Target, acyl carrier protein: MNNILESDVGKRVVAVISKKFNIKEEINGSANFINDFGADSIDVVELIMELEEEFGIEIPAEESEKILTADLAILYIQAHI

Starting binder, a nanobody (VHH): QVQLVESGGGLVQSGDSLRLSCTASGRLADLYAVGWYRQAPGKRRELVADIDDGYTIDYADSVKGRFTISRDNTKDTVYLQMNSLKPEDTAVYYCNALSAKPLYNYWGKGTQVTVSS

Modelled complex:
């Protein structure tokens, strides 16, 4: 959702995603990394690792499989920092 | 699992109003946020309006002052009142819900809104 992208966590998540996928325009929080940004499975694993490093957390594999949009990433990270 | 079913779309003239409804098969109150997206032919899907569990509302700039989102948790339904419709509002409108438990995005199948000049 758009308002969570404006949070401190949201802005940092968007920055990591935009850099990873070389996105120049505004990101829709519901955009799917695979379907909308053309990510393959390796790209998503790398993104999750970059988010873990950015926030100093570990994301279990079963949760990382669900994190295919920016808003899901923000929700997870906000609950675990 | 939550299913989202949209209704209320149709063909209208410029300046008309429409009200979209989205009914959730589960409890709307348990969702982190619910809202409306739209996709016109050849364009990316864009946020129209959403309302979170703290009742914070966000609108796209293009619809501010014309569209109003509201929720009725007793009916598990979210509404989009669309006033002063323009041909530019022509799109498929999708209901979306963001869930924290389980961590998931739910989508409806969409309802077509067509605004003729």
């Amino acid at each position: 959702m758009n308002n969570i992208l404006e949070s401190d966590v949201g802005k940092r998540v968007v920055a990591v995603i935009s850099k990873k996928f070389n996105i120049k325009e505004e990101i829709n929080g519901s955009a799917n990394f695979i379907n909308d940004f053309g990510a393959d499975s390796i790209d998503v694993v790398e993104l999750i690792m970059e988010l873990e490093e950015e926030f100093g957390i570990e994301i279990p594999a079963e949760e990382s499989e669900k994190i295919l949009t920016a808003d899901l990433a923000i929700l997870y990270i906000q609950a675990h920092i | 699992q939550v299913q989202l079913v949209e209704s209320g779309g149709g063909l209208v003239q410029s300046g008309d109003s429409l009200r979209l409804s989205c009914t959730a098969s589960g409890r709307l109150a348990d969702l982190y946020a619910v809202g409306w997206y739209r996709q016109a032919p050849g364009k990316r899907r864009e946020l129209v309006a959403d309302i979170d569990d703290g009742y914070t509302i966000d609108y796209a700039d293009s619809v501010k002052g014309r569209f109003t989102i509201s929720r009725d948790n007793t009916k598990d339904t979210v509404y989009l009142q669309m006033n002063s419709l323009k041909p530019e509002d022509t799109a498929v409108y999708y209901c979306n819900a963001l869930s924290a438990k389980p961590l998931y995005n739910y989508w409806g199948k969409g309802t077509q809104v067509t605004v003729s000049s």

The site took in the target's N-terminus (Met1 to Ile4), the stretch from Glu25 to Asp36, and the largely helical region from Glu63 to Gln78. The nanobody met it with all three CDRs and part of its framework. Residues were numbered sequentially along each chain, not by an antibody scheme. All structures and binding effects described here came from prediction, and none from an experiment. Each mutant was compared with the parent, meaning the best design up to that point.

D50T, in CDR2, was expected to be a far weaker binder than the parent. The binder's Asp50 had rested against the target's Met1 and hydrogen-bonded to the backbone of Asn2, whereas the mutant could not be placed reliably on the target. Threonine is neutral and branches close to the main chain, so it probably could not stand in for the carboxylate.

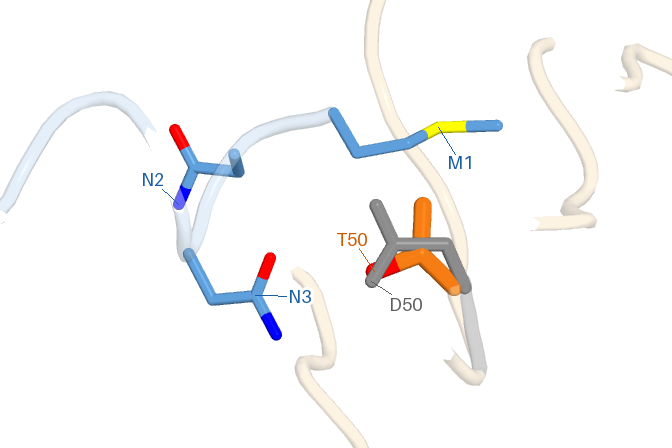
D50T laid onto the parent's pose, with the old side chain in gray, the new one in orange and the target's Met1, Asn2 and Asn3 in blue. Each close-up shows one of several predicted models, with close polar atoms joined by dashes; only those that persist from model to model count as bonds in the text.

With D58Y, also in CDR2, predicted binding was essentially unchanged. Asp58 had both touched and hydrogen-bonded to the target's Asn2, and Tyr58 kept only the contact. The ring's broader surface may have made up for the lost bond. The starting design remained the parent.

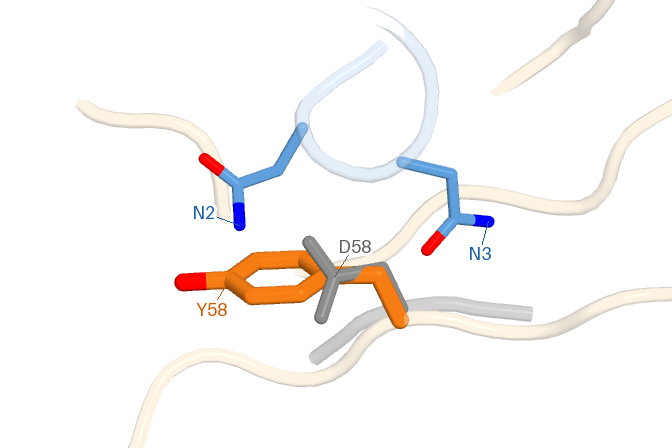
D58Y beside the target's Asn2 and Asn3.

Combining D58Y with Y104A, in CDR3, gave what was expected to be a stronger binder. Tyr58 again lay against the target's Asn2 without the hydrogen bond, and position 104 only grazed Leu72, whether as tyrosine or alanine. Since D58Y alone had been neutral, removing the ring at 104 appeared to make the difference, at least alongside Tyr58, though the contacts did not show why. Both substitutions were carried forward.

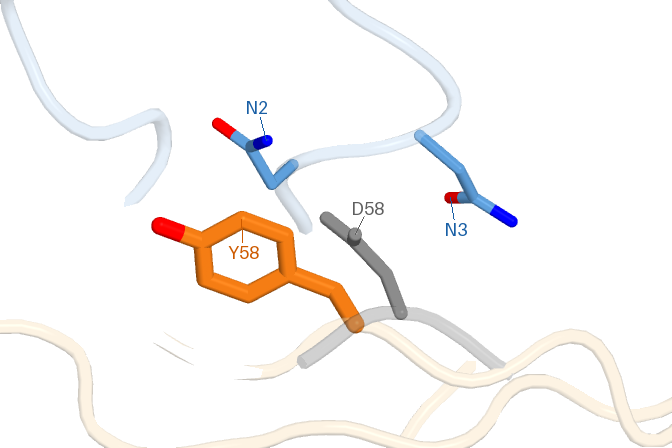
D58Y in the D58Y/Y104A mutant, with the target's Asn2 and Asn3.

D50I was expected to make the nanobody a much weaker binder. Asp50's hold on the target's Met1 and Asn2 gave way to an uncertain placement. Isoleucine might suit a methionine neighbor, but its side chain cannot hydrogen-bond to the Asn2 backbone, which likely mattered more.

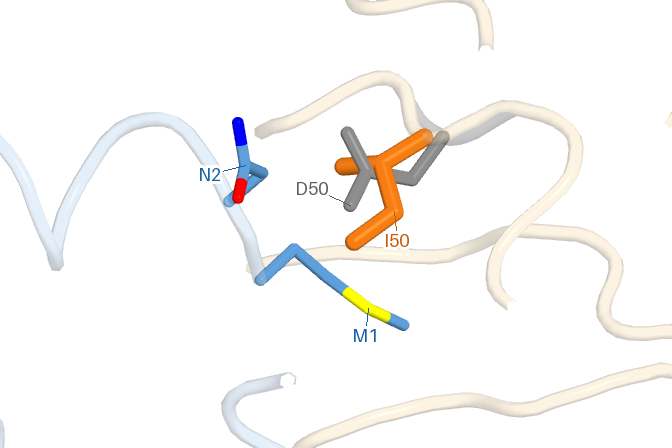
D50I laid onto the parent's pose, near the target's Met1 and Asn2.

The mutant carrying Y32D in CDR1 and L98S in CDR3 was predicted to bind far more weakly. In the parent, Tyr32 had covered the target's Ile4 and Leu75, while Leu98 sat against Asp71, Leu72 and Leu75. No dependable complex emerged for the mutant. Both substitutions put small polar groups opposite a mostly hydrophobic patch, a plausible cause, but their shares could not be separated.

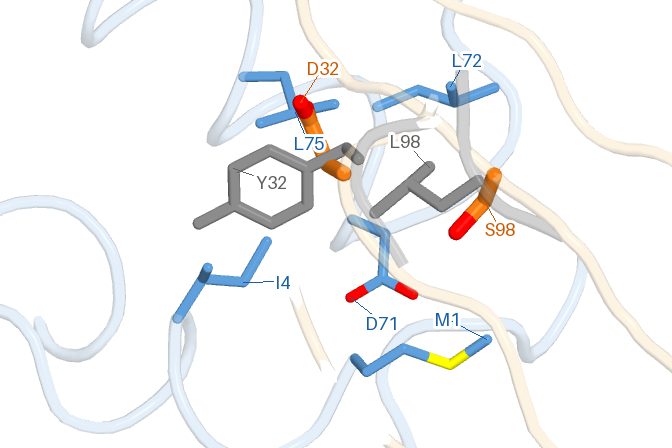
Y32D and L98S laid onto the parent's pose, with the target's Met1, Ile4, Asp71, Leu72 and Leu75.

For L103I, in CDR3, the expectation was a far weaker binder. The parent's Leu103 had nestled among the target's Lys66, Ile67, Leu72, Leu75 and Tyr76, and with isoleucine the binding mode became unclear. The two side chains have the same size and similar hydrophobicity, which suggested that this pocket was selective for shape, including where the side chain branches.

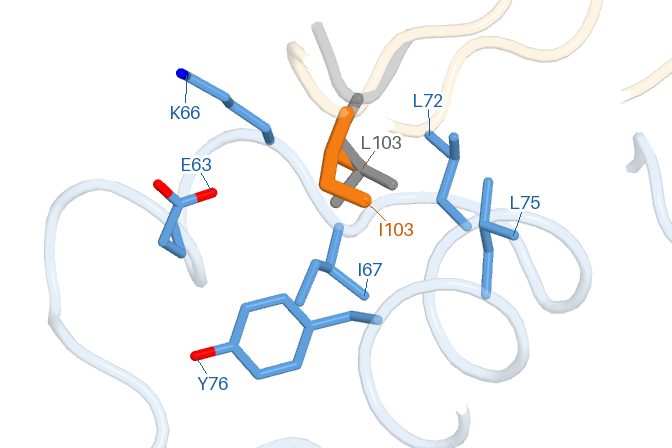
L103I among the target's Glu63, Lys66, Ile67, Leu72, Leu75 and Tyr76.

A33S, in CDR1, lowered predicted binding sharply. The methyl group of Ala33 had touched the target's Met1, and the serine mutant found no well-defined position. Serine adds only a hydroxyl, but in a close, nonpolar contact that group may have lacked room or a hydrogen-bonding partner.

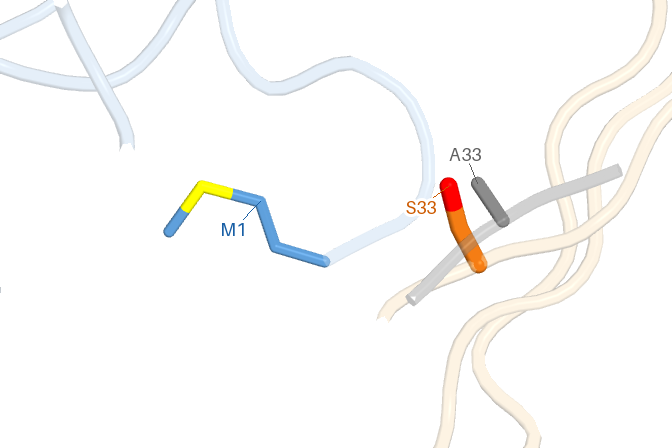
A33S next to the target's Met1.

Together, S99L and A104L in CDR3 were expected to produce a much weaker binder. Ser99 had only skimmed the target's Leu72 and Leu75, and Ala104 had skimmed Leu72. With both leucines present, the modelled complex was unreliable. Such light contacts explained little, although added bulk at either position might have disturbed the loop that carried Leu98 and Leu103.

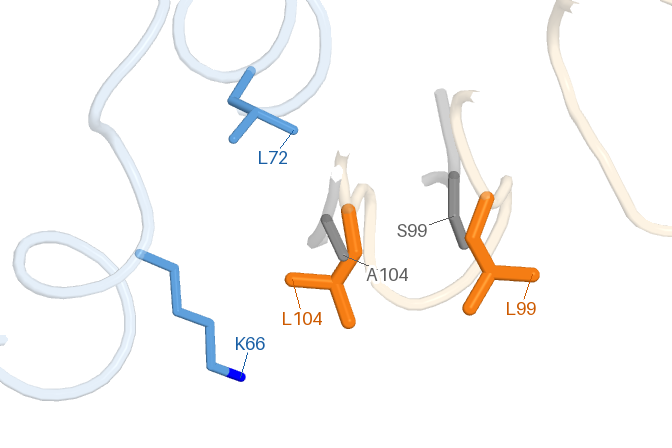
S99L and A104L laid onto the parent's pose, with the target's Lys66 and Leu72.

A far weaker binder was predicted from D50V. Where Asp50 had engaged the target's Met1 and the Asn2 backbone, valine left no trustworthy arrangement. It is smaller than isoleucine and fared just as poorly, pointing to the missing carboxylate more than to excess bulk.

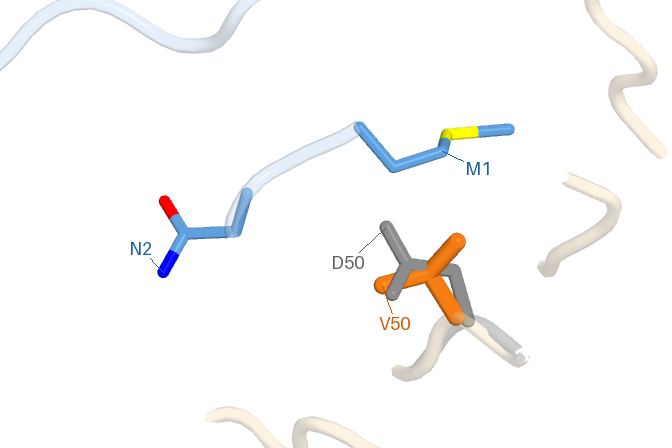
D50V laid onto the parent's pose, near the target's Met1 and Asn2.

D53N, in CDR2, was expected to be a stronger binder. Neither Asp53 nor Asn53 made a lasting contact with the target, so the contacts offered no explanation. The amide kept the side chain's size while removing a negative charge, which may have eased repulsion within an aspartate-rich loop or from an acidic target. This mutant became the parent.

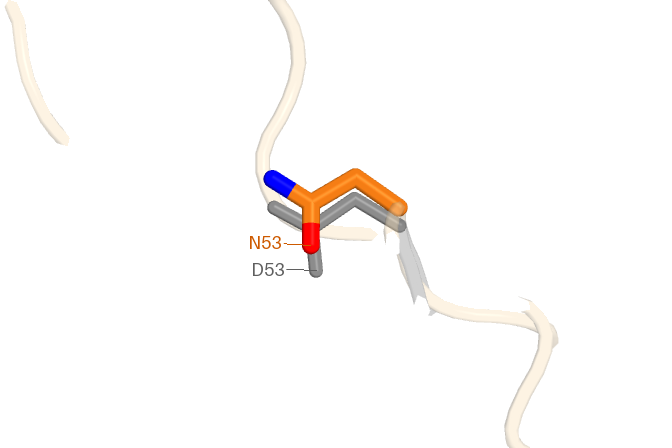
D53N, with no target residue close enough to be drawn.

Pairing D50L with Y58H, both in CDR2, cut predicted binding severely. Asp50 had contacted the target's Met1 and bonded to Asn2, with Tyr58 also leaning on Asn2, and the mutant had no clear placement. Given the earlier results at 50, losing the aspartate could have been enough, so little could be concluded about histidine at 58.

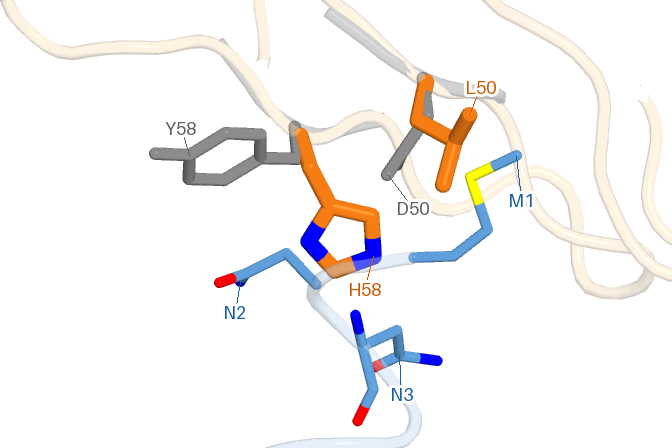
D50L and Y58H laid onto the parent's pose, with the target's Met1, Asn2 and Asn3.

L98K with A100G, both in CDR3, was expected to be a much weaker binder. Leu98 had spanned the target's Met1, Asp71, Leu72 and Leu75, while Ala100 just brushed Leu75. The mutant's position on the target was uncertain. Lysine may have brought a charge into largely nonpolar surroundings, even with Asp71 nearby, and glycine may have loosened the loop. Neither effect was isolated.

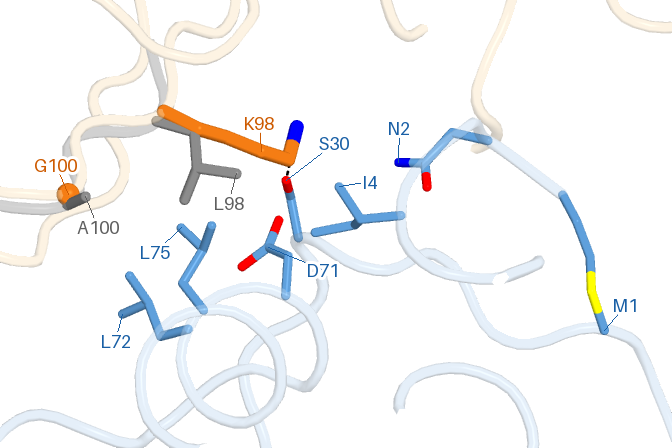
L98K and A100G with nearby target residues, including Met1, Asp71, Leu72 and Leu75.

S99Y, in CDR3, yielded what was expected to be a weaker binder. Ser99 had lightly touched the target's Leu72 and Leu75, and Tyr99 retained only a faint touch on Leu75. The ring thus added bulk without finding a surface to cover, though that small change in contacts did not clearly account for the loss.

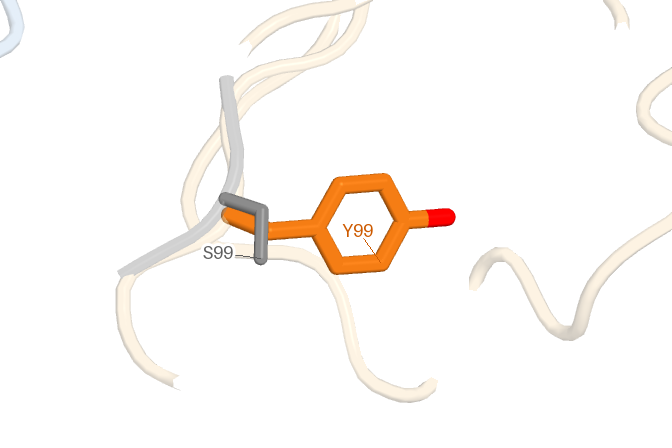
S99Y, with no target residue near enough to be shown.

With D50Q, the nanobody was expected to be a far weaker binder. Gln50 lost both the contact with the target's Met1 and the hydrogen bond to the Asn2 backbone, and merely grazed Asn3. Glutamine can form hydrogen bonds but is longer and uncharged, so polarity alone seemed insufficient. The position appeared to need aspartate's reach, its charge or both.

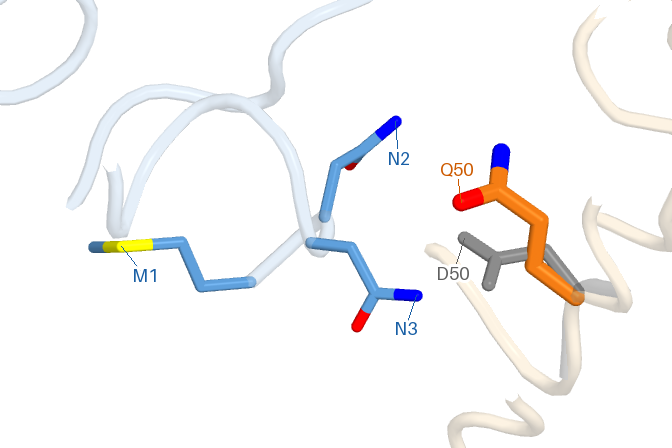
D50Q beside the target's Met1, Asn2 and Asn3.

Predicted binding fell steeply for the CDR3 pair S99D and L103Y. Ser99 had been at the fringe of the target's Leu72 and Leu75, and Leu103 had filled the pocket they formed with Lys66, Ile67 and Tyr76. The mutant could not be positioned with any certainty. Tyrosine was plausibly too large for a pocket that had not accommodated even isoleucine, but the new charge at 99 could also have contributed.

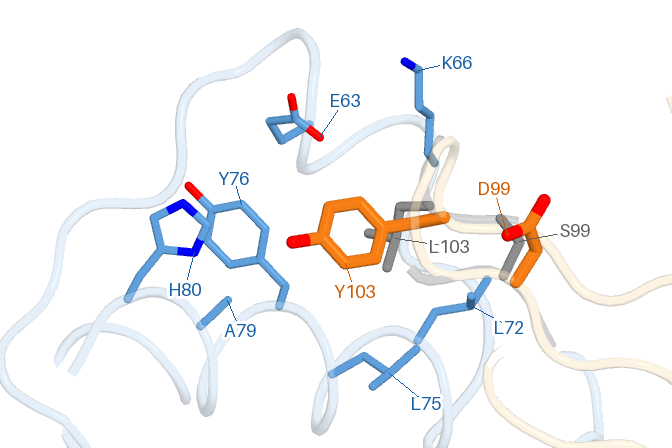
S99D and L103Y with nearby target residues, including Lys66, Leu72, Leu75 and Tyr76.

N105D, in CDR3, was expected to make a stronger binder. Asn105 had hydrogen-bonded to the target's Thr69 and touched Leu72, and Asp105 kept only the Leu72 contact. Elsewhere, the binder's Leu98 lost contact with Leu72, while framework Arg45 gained hydrogen bonds to the backbone and side chain of the target's Ser30. The benefit may therefore have come from a small shift in how the nanobody sat, more than from the aspartate's own contacts. The substitution was carried forward.

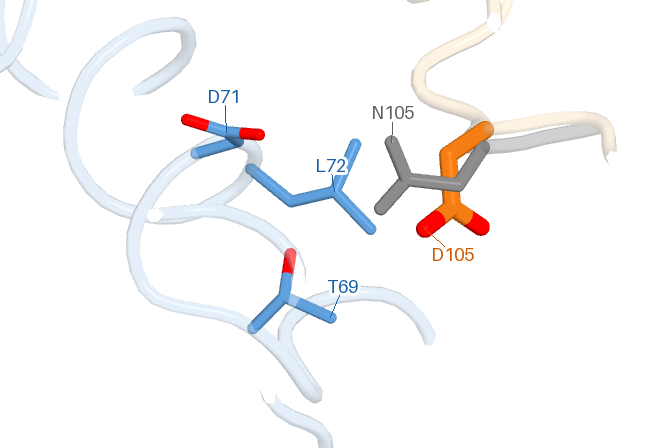
N105D near the target's Thr69, Asp71 and Leu72.

On this new parent, S99Y was expected to be a weaker binder. Serine and tyrosine alike made only glancing contact with the target's Leu75, leaving the result unexplained by contacts. As before, the larger side chain added nothing to the interface, and it was not kept.

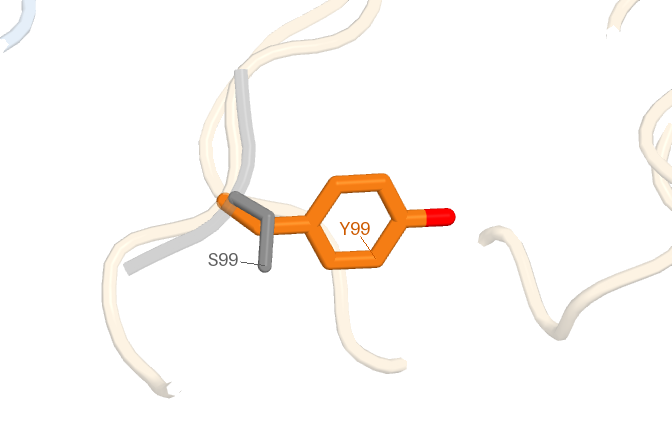
S99Y on the Asp105 parent, with no target residue within drawing range.

The best design overall carried D53N, D58Y, Y104A and N105D. It was expected to be a far stronger binder than the starting nanobody, and its interface was predicted with confidence.

Final sequence: QVQLVESGGGLVQSGDSLRLSCTASGRLADLYAVGWYRQAPGKRRELVADIDNGYTIYYADSVKGRFTISRDNTKDTVYLQMNSLKPEDTAVYYCNALSAKPLADYWGKGTQVTVSS

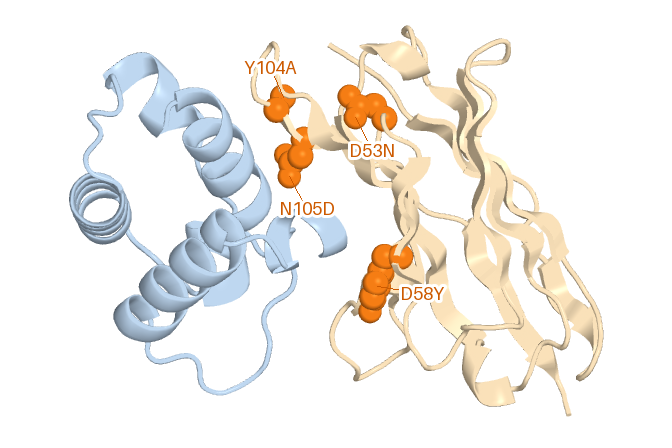
The whole final complex, with the target in pale blue, the binder in pale orange and the side chains that differ from the start as orange spheres.

Against this target, the predictions favored a close fit around the N-terminus. The binder's Asp50 bonded to the Asn2 backbone, and none of the branched, hydrophobic or longer polar replacements could take its place. Ala33, beside Met1, did better without a hydroxyl. Position 58 accepted aspartate or tyrosine against Asn2, and Asp52, never varied, bonded to Asn3.

On the hydrophobic patch around the target's Leu72 and Leu75, the predictions favored leucine at 103, even over its isomer. They also supported keeping Tyr32 and Leu98 as nonpolar cover, although those were changed only in pairs. The framework supplied polar contacts that were never varied, with Arg44 pairing with the target's Glu25 and Arg45 engaging Asn28, Ser30 and Asp36.

The predicted gains came from the margins, with neutral asparagine at 53, alanine at 104 alongside Tyr58, and aspartate at 105. The predictions argued against replacing Asp50, reshaping Leu103, bringing polar groups onto the nonpolar contacts, or adding bulk at 99.